Client: A lone tryptophan lies on a strand in the binding site of my target, a putative bacterial pre-16S rRNA nuclease.

The target sequence is: MNILGIDYGKKRIGLAWVDTDLGVVLPFGQFQTSDFRLQIGELVEKEKVDKIVIGLPIGLDGKENENTKSVQVFVEELKEQIDLPIEFVDERFSSRQADAMGGTVSRDEKSAMVILSSYLEQSKQSK

My starting minibinder, 63 residues long, is: SRLEELRHKIRILRRILARTKEGVREAGGPPSDDDIRMIREIEELLRILYRQYREAEIEEANQ

The two are predicted to dock like this:
Amino acid sequence: MNILGIDYGKKRIGLAWVDTDLGVVLPFGQFQTSDFRLQIGELVEKEKVDKIVIGLPIGLDGKENENTKSVQVFVEELKEQIDLPIEFVDERFSSRQADAMGGTVSRDEKSAMVILSSYLEQSKQSK
Amino acid sequence: SRLEELRHKIRILRRILARTKEGVREAGGPPSDDDIRMIREIEELLRILYRQYREAEIEEANQ
């Protein structure tokens, strides 16, 4: 199964990808958010994406904020364009792993990789 | 088909590998430990997929 991980921002979006048979989360690009809204339909078709996983930025106090609402609105817009499962991942505590990553992978892609890795880890534990 | 699925995975991995290598070249210094690890991991996955692709070609040729 091909899963696309998304780190949504108001200006930029980071992407990560995993084939669940291969089990390795990889960076998958970054986009300006306005460009991504125009391209997501073609991207999921071309790359044969089976599921989308998106980070839900909840404040450390556990309360929704303006960023949380922005992600939720973005997801509702995606649902108008694509017919794929979309699942949220709570981002509270995952940012330290992205900050510890080095190399030439962009910060937005690193965040998306952490989001997708967290999803895979949570899926194993819920069994 | 199995060959189409494998071609698709190989294409994605080749693209990610090429972009990572280009990023390292553009940075101008030695690659970081994280860059090296990612390149090696992608190359190992490609070796596995190329083997699977060759095996699938043989199986289809025998049908």
């Amino acid at each position: 199964m091909n899963i696309l991980g998304i780190d949504y921002g108001k200006k930029r979006i980071g992407l990560a990808w995993v084939d669940t048979d291969l089990g390795v989360v990889l960076p998958f690009g970054q986009f300006q958010t306005s460009d991504f809204r125009l391209q997501i339909g073609e991207l999921v078709e071309k790359e044969k994406v089976d599921k989308i996983v998106i980070g839900l930025p909840i404040g450390l106090d556990g309360k929704e904020n303006e960023n949380t609402k922005s992600v939720q609105v973005f997801v509702e817009e995606l649902k108008e364009q694509i017919d794929l499962p979309i699942e949220f991942v709570d981002e509270r505590f995952s940012s330290r792993q992205a900050d510890a990553m080095g190399g030439t992978v962009s910060r937005d892609e690193k965040s998306a990789m952490v989001i997708l890795s967290s999803y895979l880890e949570q899926s194993k534990q819920s069994k | 088909s199995r060959l189409e699925e494998l071609r698709h995975k190989i294409r994605i991995l080749r693209r990610i590998l090429a972009r990572t290598k280009e990023g390292v070249r553009e940075a101008g210094g030695p690659p970081s430990d994280d860059d090296i690890r990612m390149i090696r991991e992608i190359e190992e996955l490609l070796r596995i997929l190329y083997r699977q692709y060759r095996e699938a070609e043989i199986e289809e040729a025998n049908q």

Consultant: Every structure and outcome here is computed, not measured. Each mutant is compared with the template, the best binder so far.

Client: Binder K9 forms salt bridges with target D19 and D21. Does K to M at position 9 improve or worsen binding?

Consultant: It worsens predicted binding. Methionine touches target D19 and L22, but probably misses the charge pairing with the two aspartates.

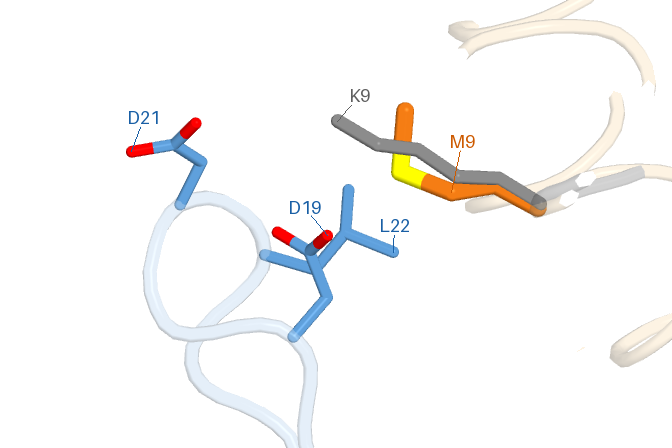
K to M at position 9 near D19, D21 and L22, with the old side chain gray, the new orange and target residues blue. Only one of the repeated predictions is pictured each time, with dashes for its possible hydrogen bonds; a bond that most other predictions lack is treated as absent in the text.

Client: Binder H8 touches target K48 and hydrogen-bonds to E47's backbone. How does H to N at position 8, with K to M at 9, affect the bound state?

Consultant: It is predicted to be greatly destabilised. No reliable pose emerges, so contacts cannot explain the extra loss.

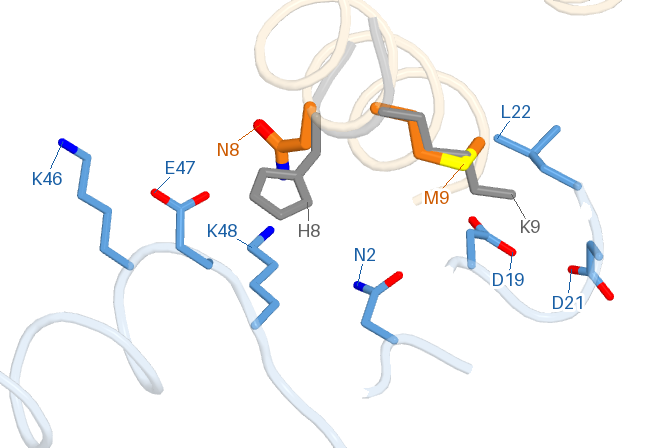
H to N at 8 and K to M at 9, overlaid on the template's pose near target D19, D21 and E47.

Client: Binder I42 rests against target L26. What does I to D at position 42 do to binding strength?

Consultant: Predicted strength falls sharply, with no dependable pose. Burying a carboxylate against leucine is probably costly.

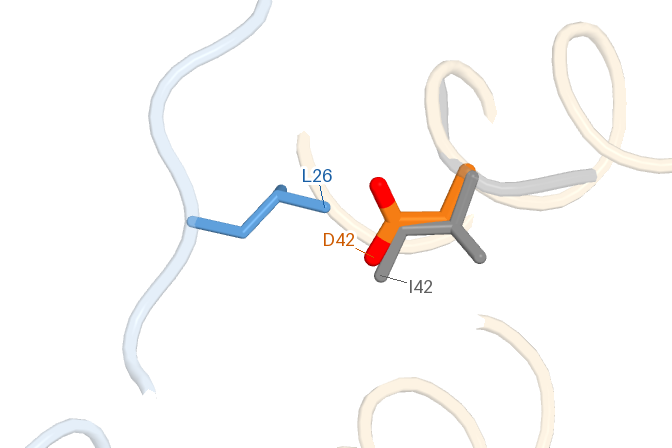
I to D at 42, overlaid on the template's pose beside target L26.

Client: Binder R15 and R19 pair with target E47 and E109, G23 grazes T104, and D34 bonds to G102's backbone. Do R to Q at positions 15 and 19, G to S at 23 and D to K at 34 help or hurt?

Consultant: They hurt predicted binding badly, leaving the pose uncertain. Lost salt bridges may contribute, but no substitution is isolated.

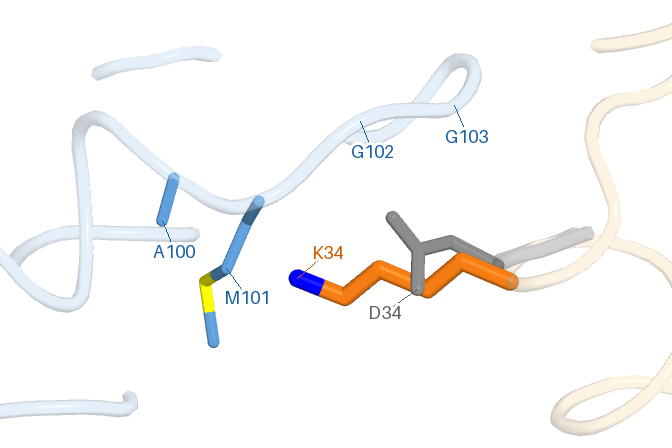
D to K at 34, overlaid on the template's pose near target M101, G102 and G103.

Client: Binder T20 skims target T104, while M38 contacts P27 and V105. How does the bound state respond to T to R at position 20 and M to L at 38?

Consultant: It is stabilised in the prediction, and both substitutions enter the template. R20 hydrogen-bonds to target T104's backbone and touches V105. L38 keeps the P27 contact, though binder I16 loses its own. Arginine's reach plausibly secures this loop, but either substitution could be responsible.

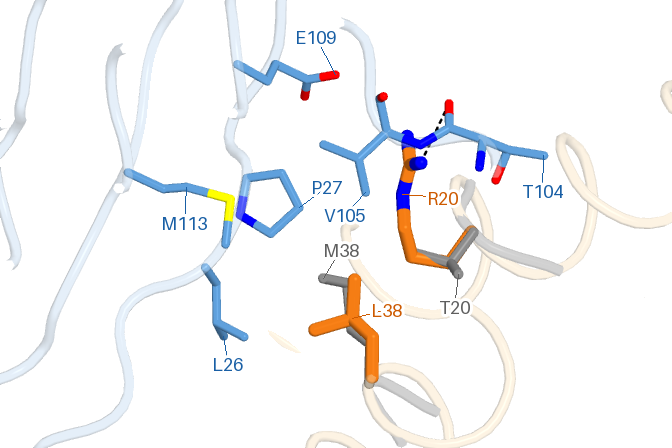
T to R at 20 and M to L at 38, near target P27, T104 and V105.

Client: What about binding strength with H to N at position 8 alone, where histidine touches target E47 and K48?

Consultant: Predicted strength is about the same, so the template stays. Asparagine packs less but keeps the bond to E47's backbone, suggesting the ring is dispensable.

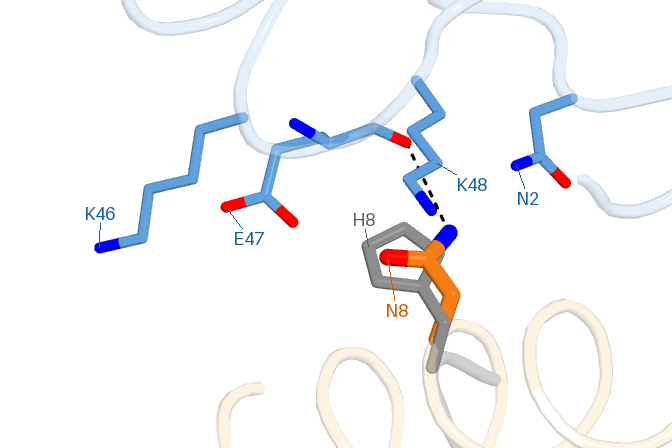
H to N at 8, near target K46, E47 and K48.

Client: Binder I16 nestles against target L26 and F28. Is I to W at position 16 better or worse?

Consultant: Far worse, as modelled. Tryptophan keeps those contacts and bonds to target P27's backbone, and binder R20 gains a salt bridge to E109. However, R20 loses target V105, and binder L45 loses L22. The bulky ring may disturb neighbouring packing.

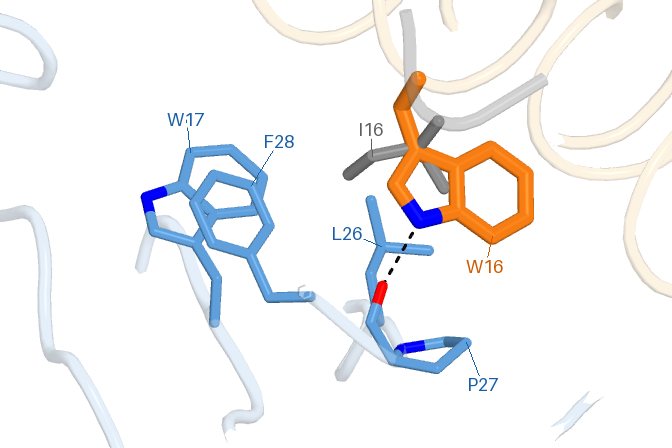
I to W at 16, near target W17, L26, P27 and F28.

Client: Binder H8 meets target E47, V24 grazes T104, D35 hydrogen-bonds to T104, and L38 touches P27. How does the complex fare with H to K at position 8, V to Q at 24, D to G at 35 and L to T at 38?

Consultant: It is predicted to be much less stable, without a trustworthy pose. Losing D35's hydrogen bonds is one possible cause among several.

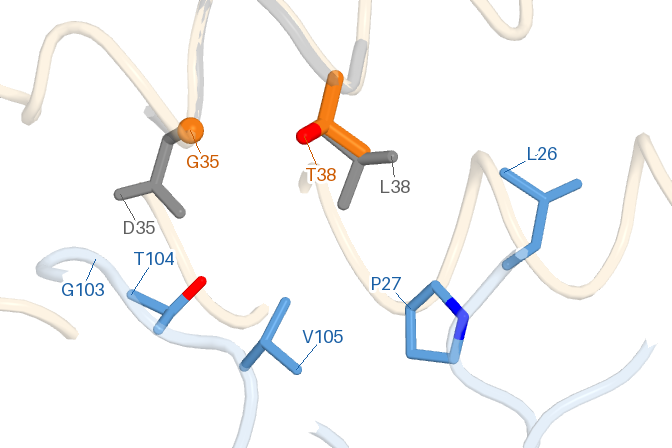
L to T at 38 and D to G at 35, overlaid on the template's pose near target P27 and T104.

Client: Binder D34 bonds to target G102's backbone. Does D to Y at position 34 alter binding strength?

Consultant: Predicted strength hardly moves, and D34 stays. Tyrosine lies along target M101, G102, G103 and V105, perhaps offsetting the lost bond with packing.

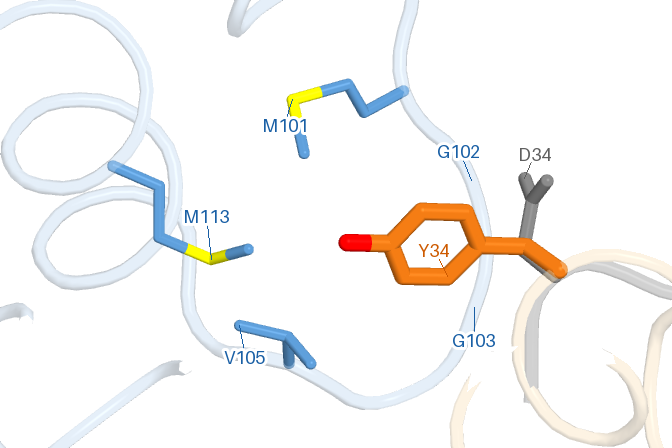
D to Y at 34, near target M101, G102, G103 and V105.

Client: Binder H8 contacts target E47 and K48, and I12 contacts W17 and F28. Do H to F at position 8 and I to V at 12 improve or worsen binding?

Consultant: Neither; the prediction looks neutral, and neither is kept. Both retain those partners, apparently enough without histidine's hydrogen bond.

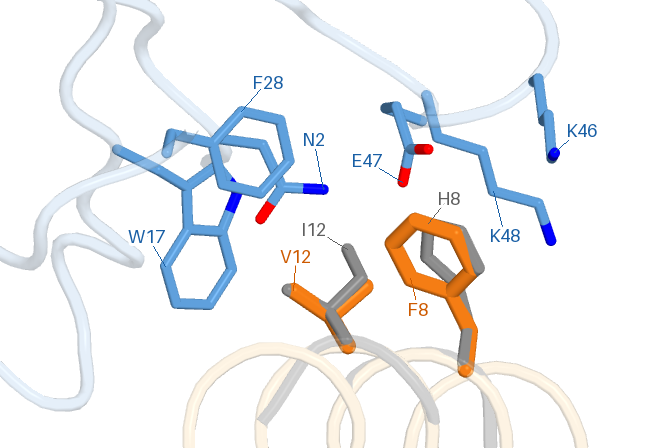
H to F at 8 and I to V at 12, near target W17, F28, E47 and K48.

Client: How would you characterise K to Y at position 9, replacing the partner of target D19 and D21?

Consultant: The modelled bound state is destabilised. Tyrosine hydrogen-bonds to target N2 and D19 and touches W17. That seemingly cannot repay losing the salt bridges and binder I12's contact with F28.

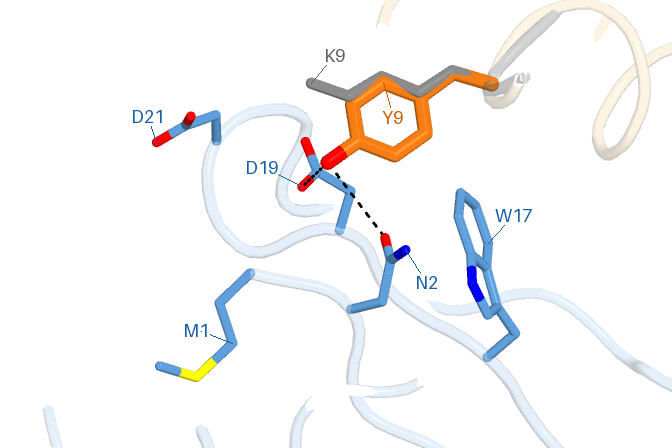
K to Y at 9, near target N2, W17, D19 and D21.

Client: Binder K9 pairs with those aspartates, while R20 holds target T104's backbone and V105. What do K to Q at position 9 and R to K at 20 do to binding strength?

Consultant: Computed strength drops steeply. Q9 hydrogen-bonds to target D19 and K20 to T104, but the backbone bond from position 20 disappears, as does binder D35's packing against T104. Both patches may be weakened.

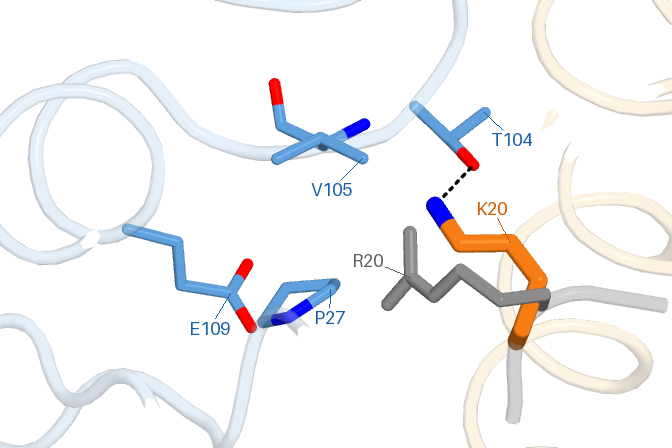
R to K at 20, near target T104, V105 and E109.

Client: Binder H8 touches target E47 and K48, while R11 has no lasting partner. Do H to F at position 8 and R to N at 11 help or hurt?

Consultant: Neither, by prediction, so the template stands. F8 keeps both neighbours and N11 stays unengaged, which probably explains the tolerance.

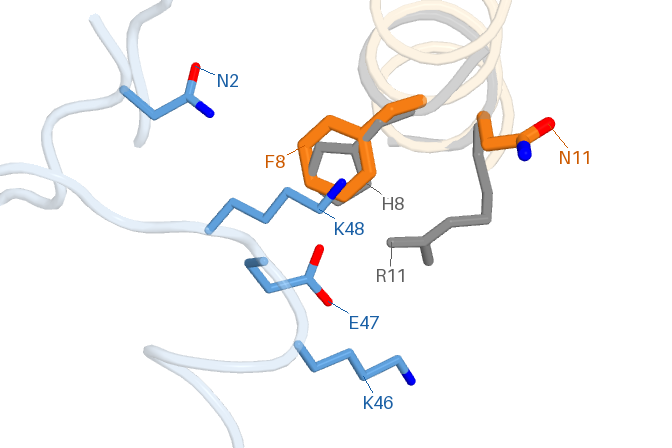
H to F at 8 and R to N at 11, near target K46, E47 and K48.

Client: Binder H8 and R15 engage target E47, S32 brushes G102 and G103, and L49 touches L22. How is the bound state affected by H to N at position 8, R to K at 15, S to A at 32 and L to A at 49?

Consultant: It is predicted to be stabilised, and all four carry forward. N8 and K15 still engage target E47, A32 skims G103, and A49 loses L22. Binder R11 now bonds to K46's backbone, I12 reaches E47, and K9 trades its D21 bridge for contact with L22. The first helix may sit better, but no single substitution earns the credit.

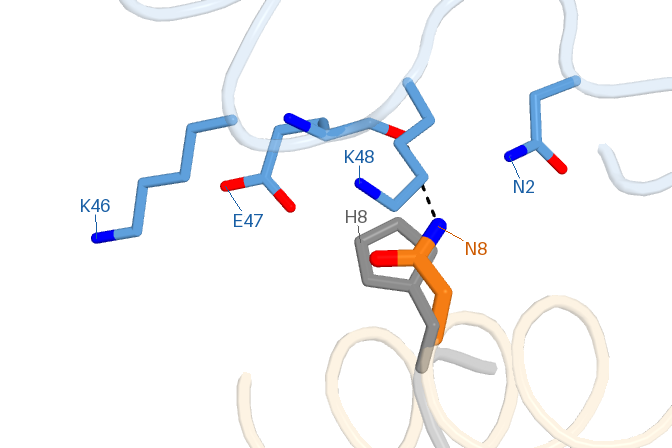
H to N at 8, beside target N2, K46, E47 and K48.

Client: Binder G23 scarcely reaches target T104. How does G to L at position 23 affect binding strength?

Consultant: Predicted strength increases, and L23 joins the template. It rests against T104, while binder R20 shifts from target V105 to P27. Leucine probably fills spare space, and may also steady the helix.

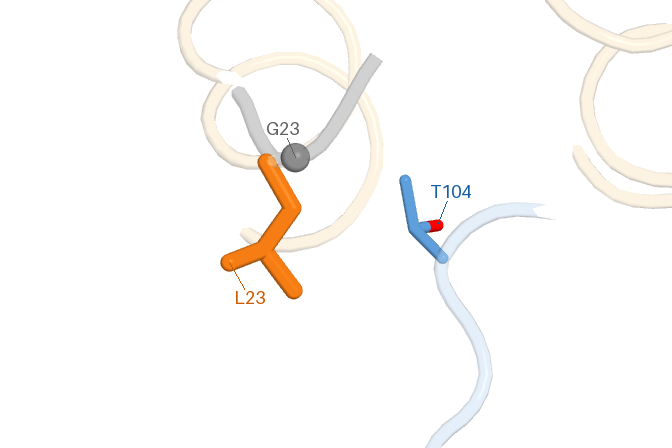
G to L at 23, beside target T104.

Client: Binder N8 contacts target E47's backbone and K48, and L45 covers L22, V24 and L26. Do N to R at position 8 and L to G at 45 improve or worsen binding?

Consultant: They greatly worsen predicted binding. R8 keeps only K48, and G45 merely brushes L22. Since position 8 tolerates other changes, I suspect the lost leucine packing.

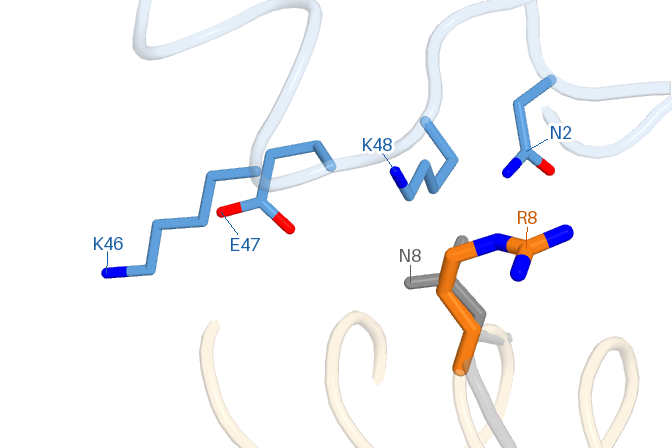
N to R at 8, near target E47 and K48.

Client: Binder K9 meets target D19 and L22, A32 grazes G103, D34 holds M101 and G102, and L38 touches P27. What happens to the bound state with K to H at position 9, A to I at 32, D to E at 34 and L to P at 38?

Consultant: The prediction is severe destabilisation, with no credible pose. Proline may break the second helix, though its effect is not isolated.

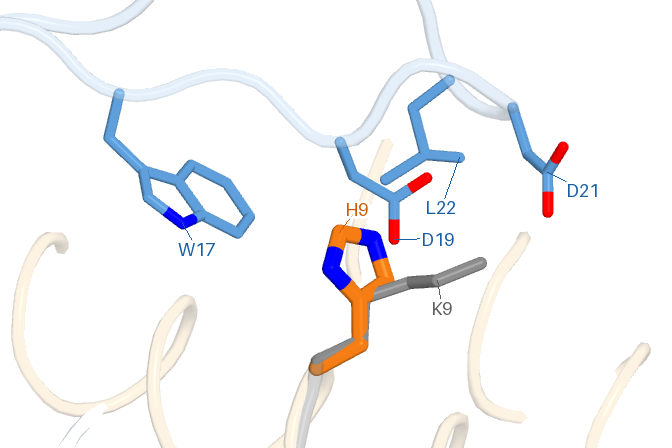
K to H at 9, overlaid on the template's pose near target D19, D21 and L22.

Client: Binder E4 has no regular partner, while K9 bridges to target D19 and touches L22. Do E to D at position 4 and K to M at 9 change binding strength?

Consultant: Predicted strength is essentially unaffected, and neither is kept. D4 stays free, M9 touches D19 and L22, and binder L13 gains L22. Methionine may cost less here because this template's lysine already lacks the D21 bridge.

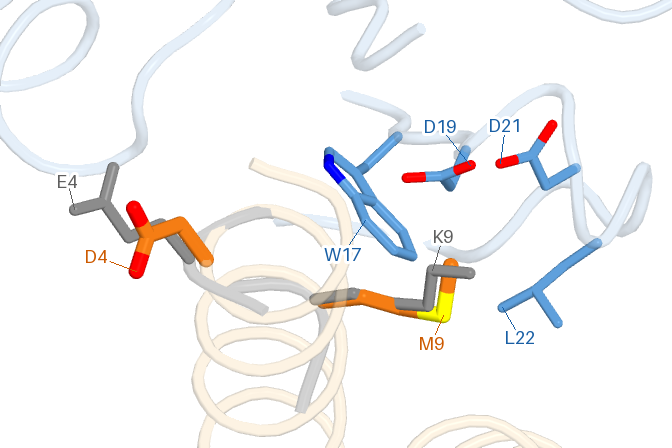
K to M at 9 and E to D at 4, with target D19, D21 and L22.

Client: Which design is best overall?

Consultant: This one, predicted to bind far better than the start: SRLEELRNKIRILRKILARRKELVREAGGPPADDDIRLIREIEELLRIAYRQYREAEIEEANQ

It carries N8, K15, R20, L23, A32, L38 and A49.

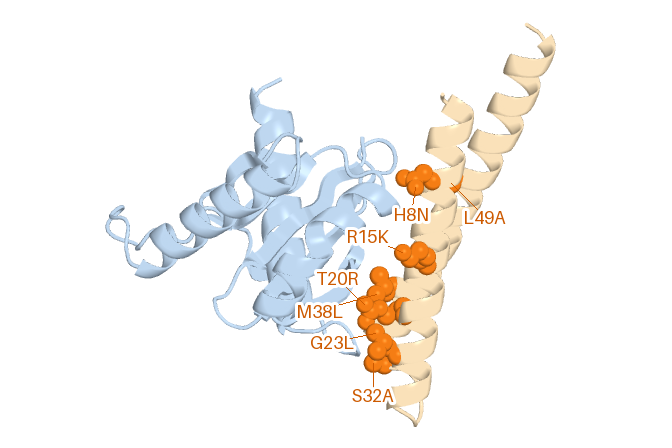
The final complex, with the target pale blue, the binder pale orange and side chains differing from the start as orange spheres.

Client: What does this target want from a binder?

Consultant: The predictions favor a centre of medium-sized aliphatic side chains: binder I12, L13, I16, L38, I42 and L45 against target W17, L22, V24 and L26 through F28. Around target T104, they favor hydrogen bonds from binder R20 and D35 and packing from L23. Lysine suits binder position 9, particularly when it reaches both target aspartates, and a positive side chain at 15 pairs with target E47. Binder positions 8, 11 and 34 tolerate some variety.

They disfavor tryptophan at 16 and aspartate at 42. Glycine at 35 or 45 and proline at 38 also look risky, though that evidence comes only from combined substitutions.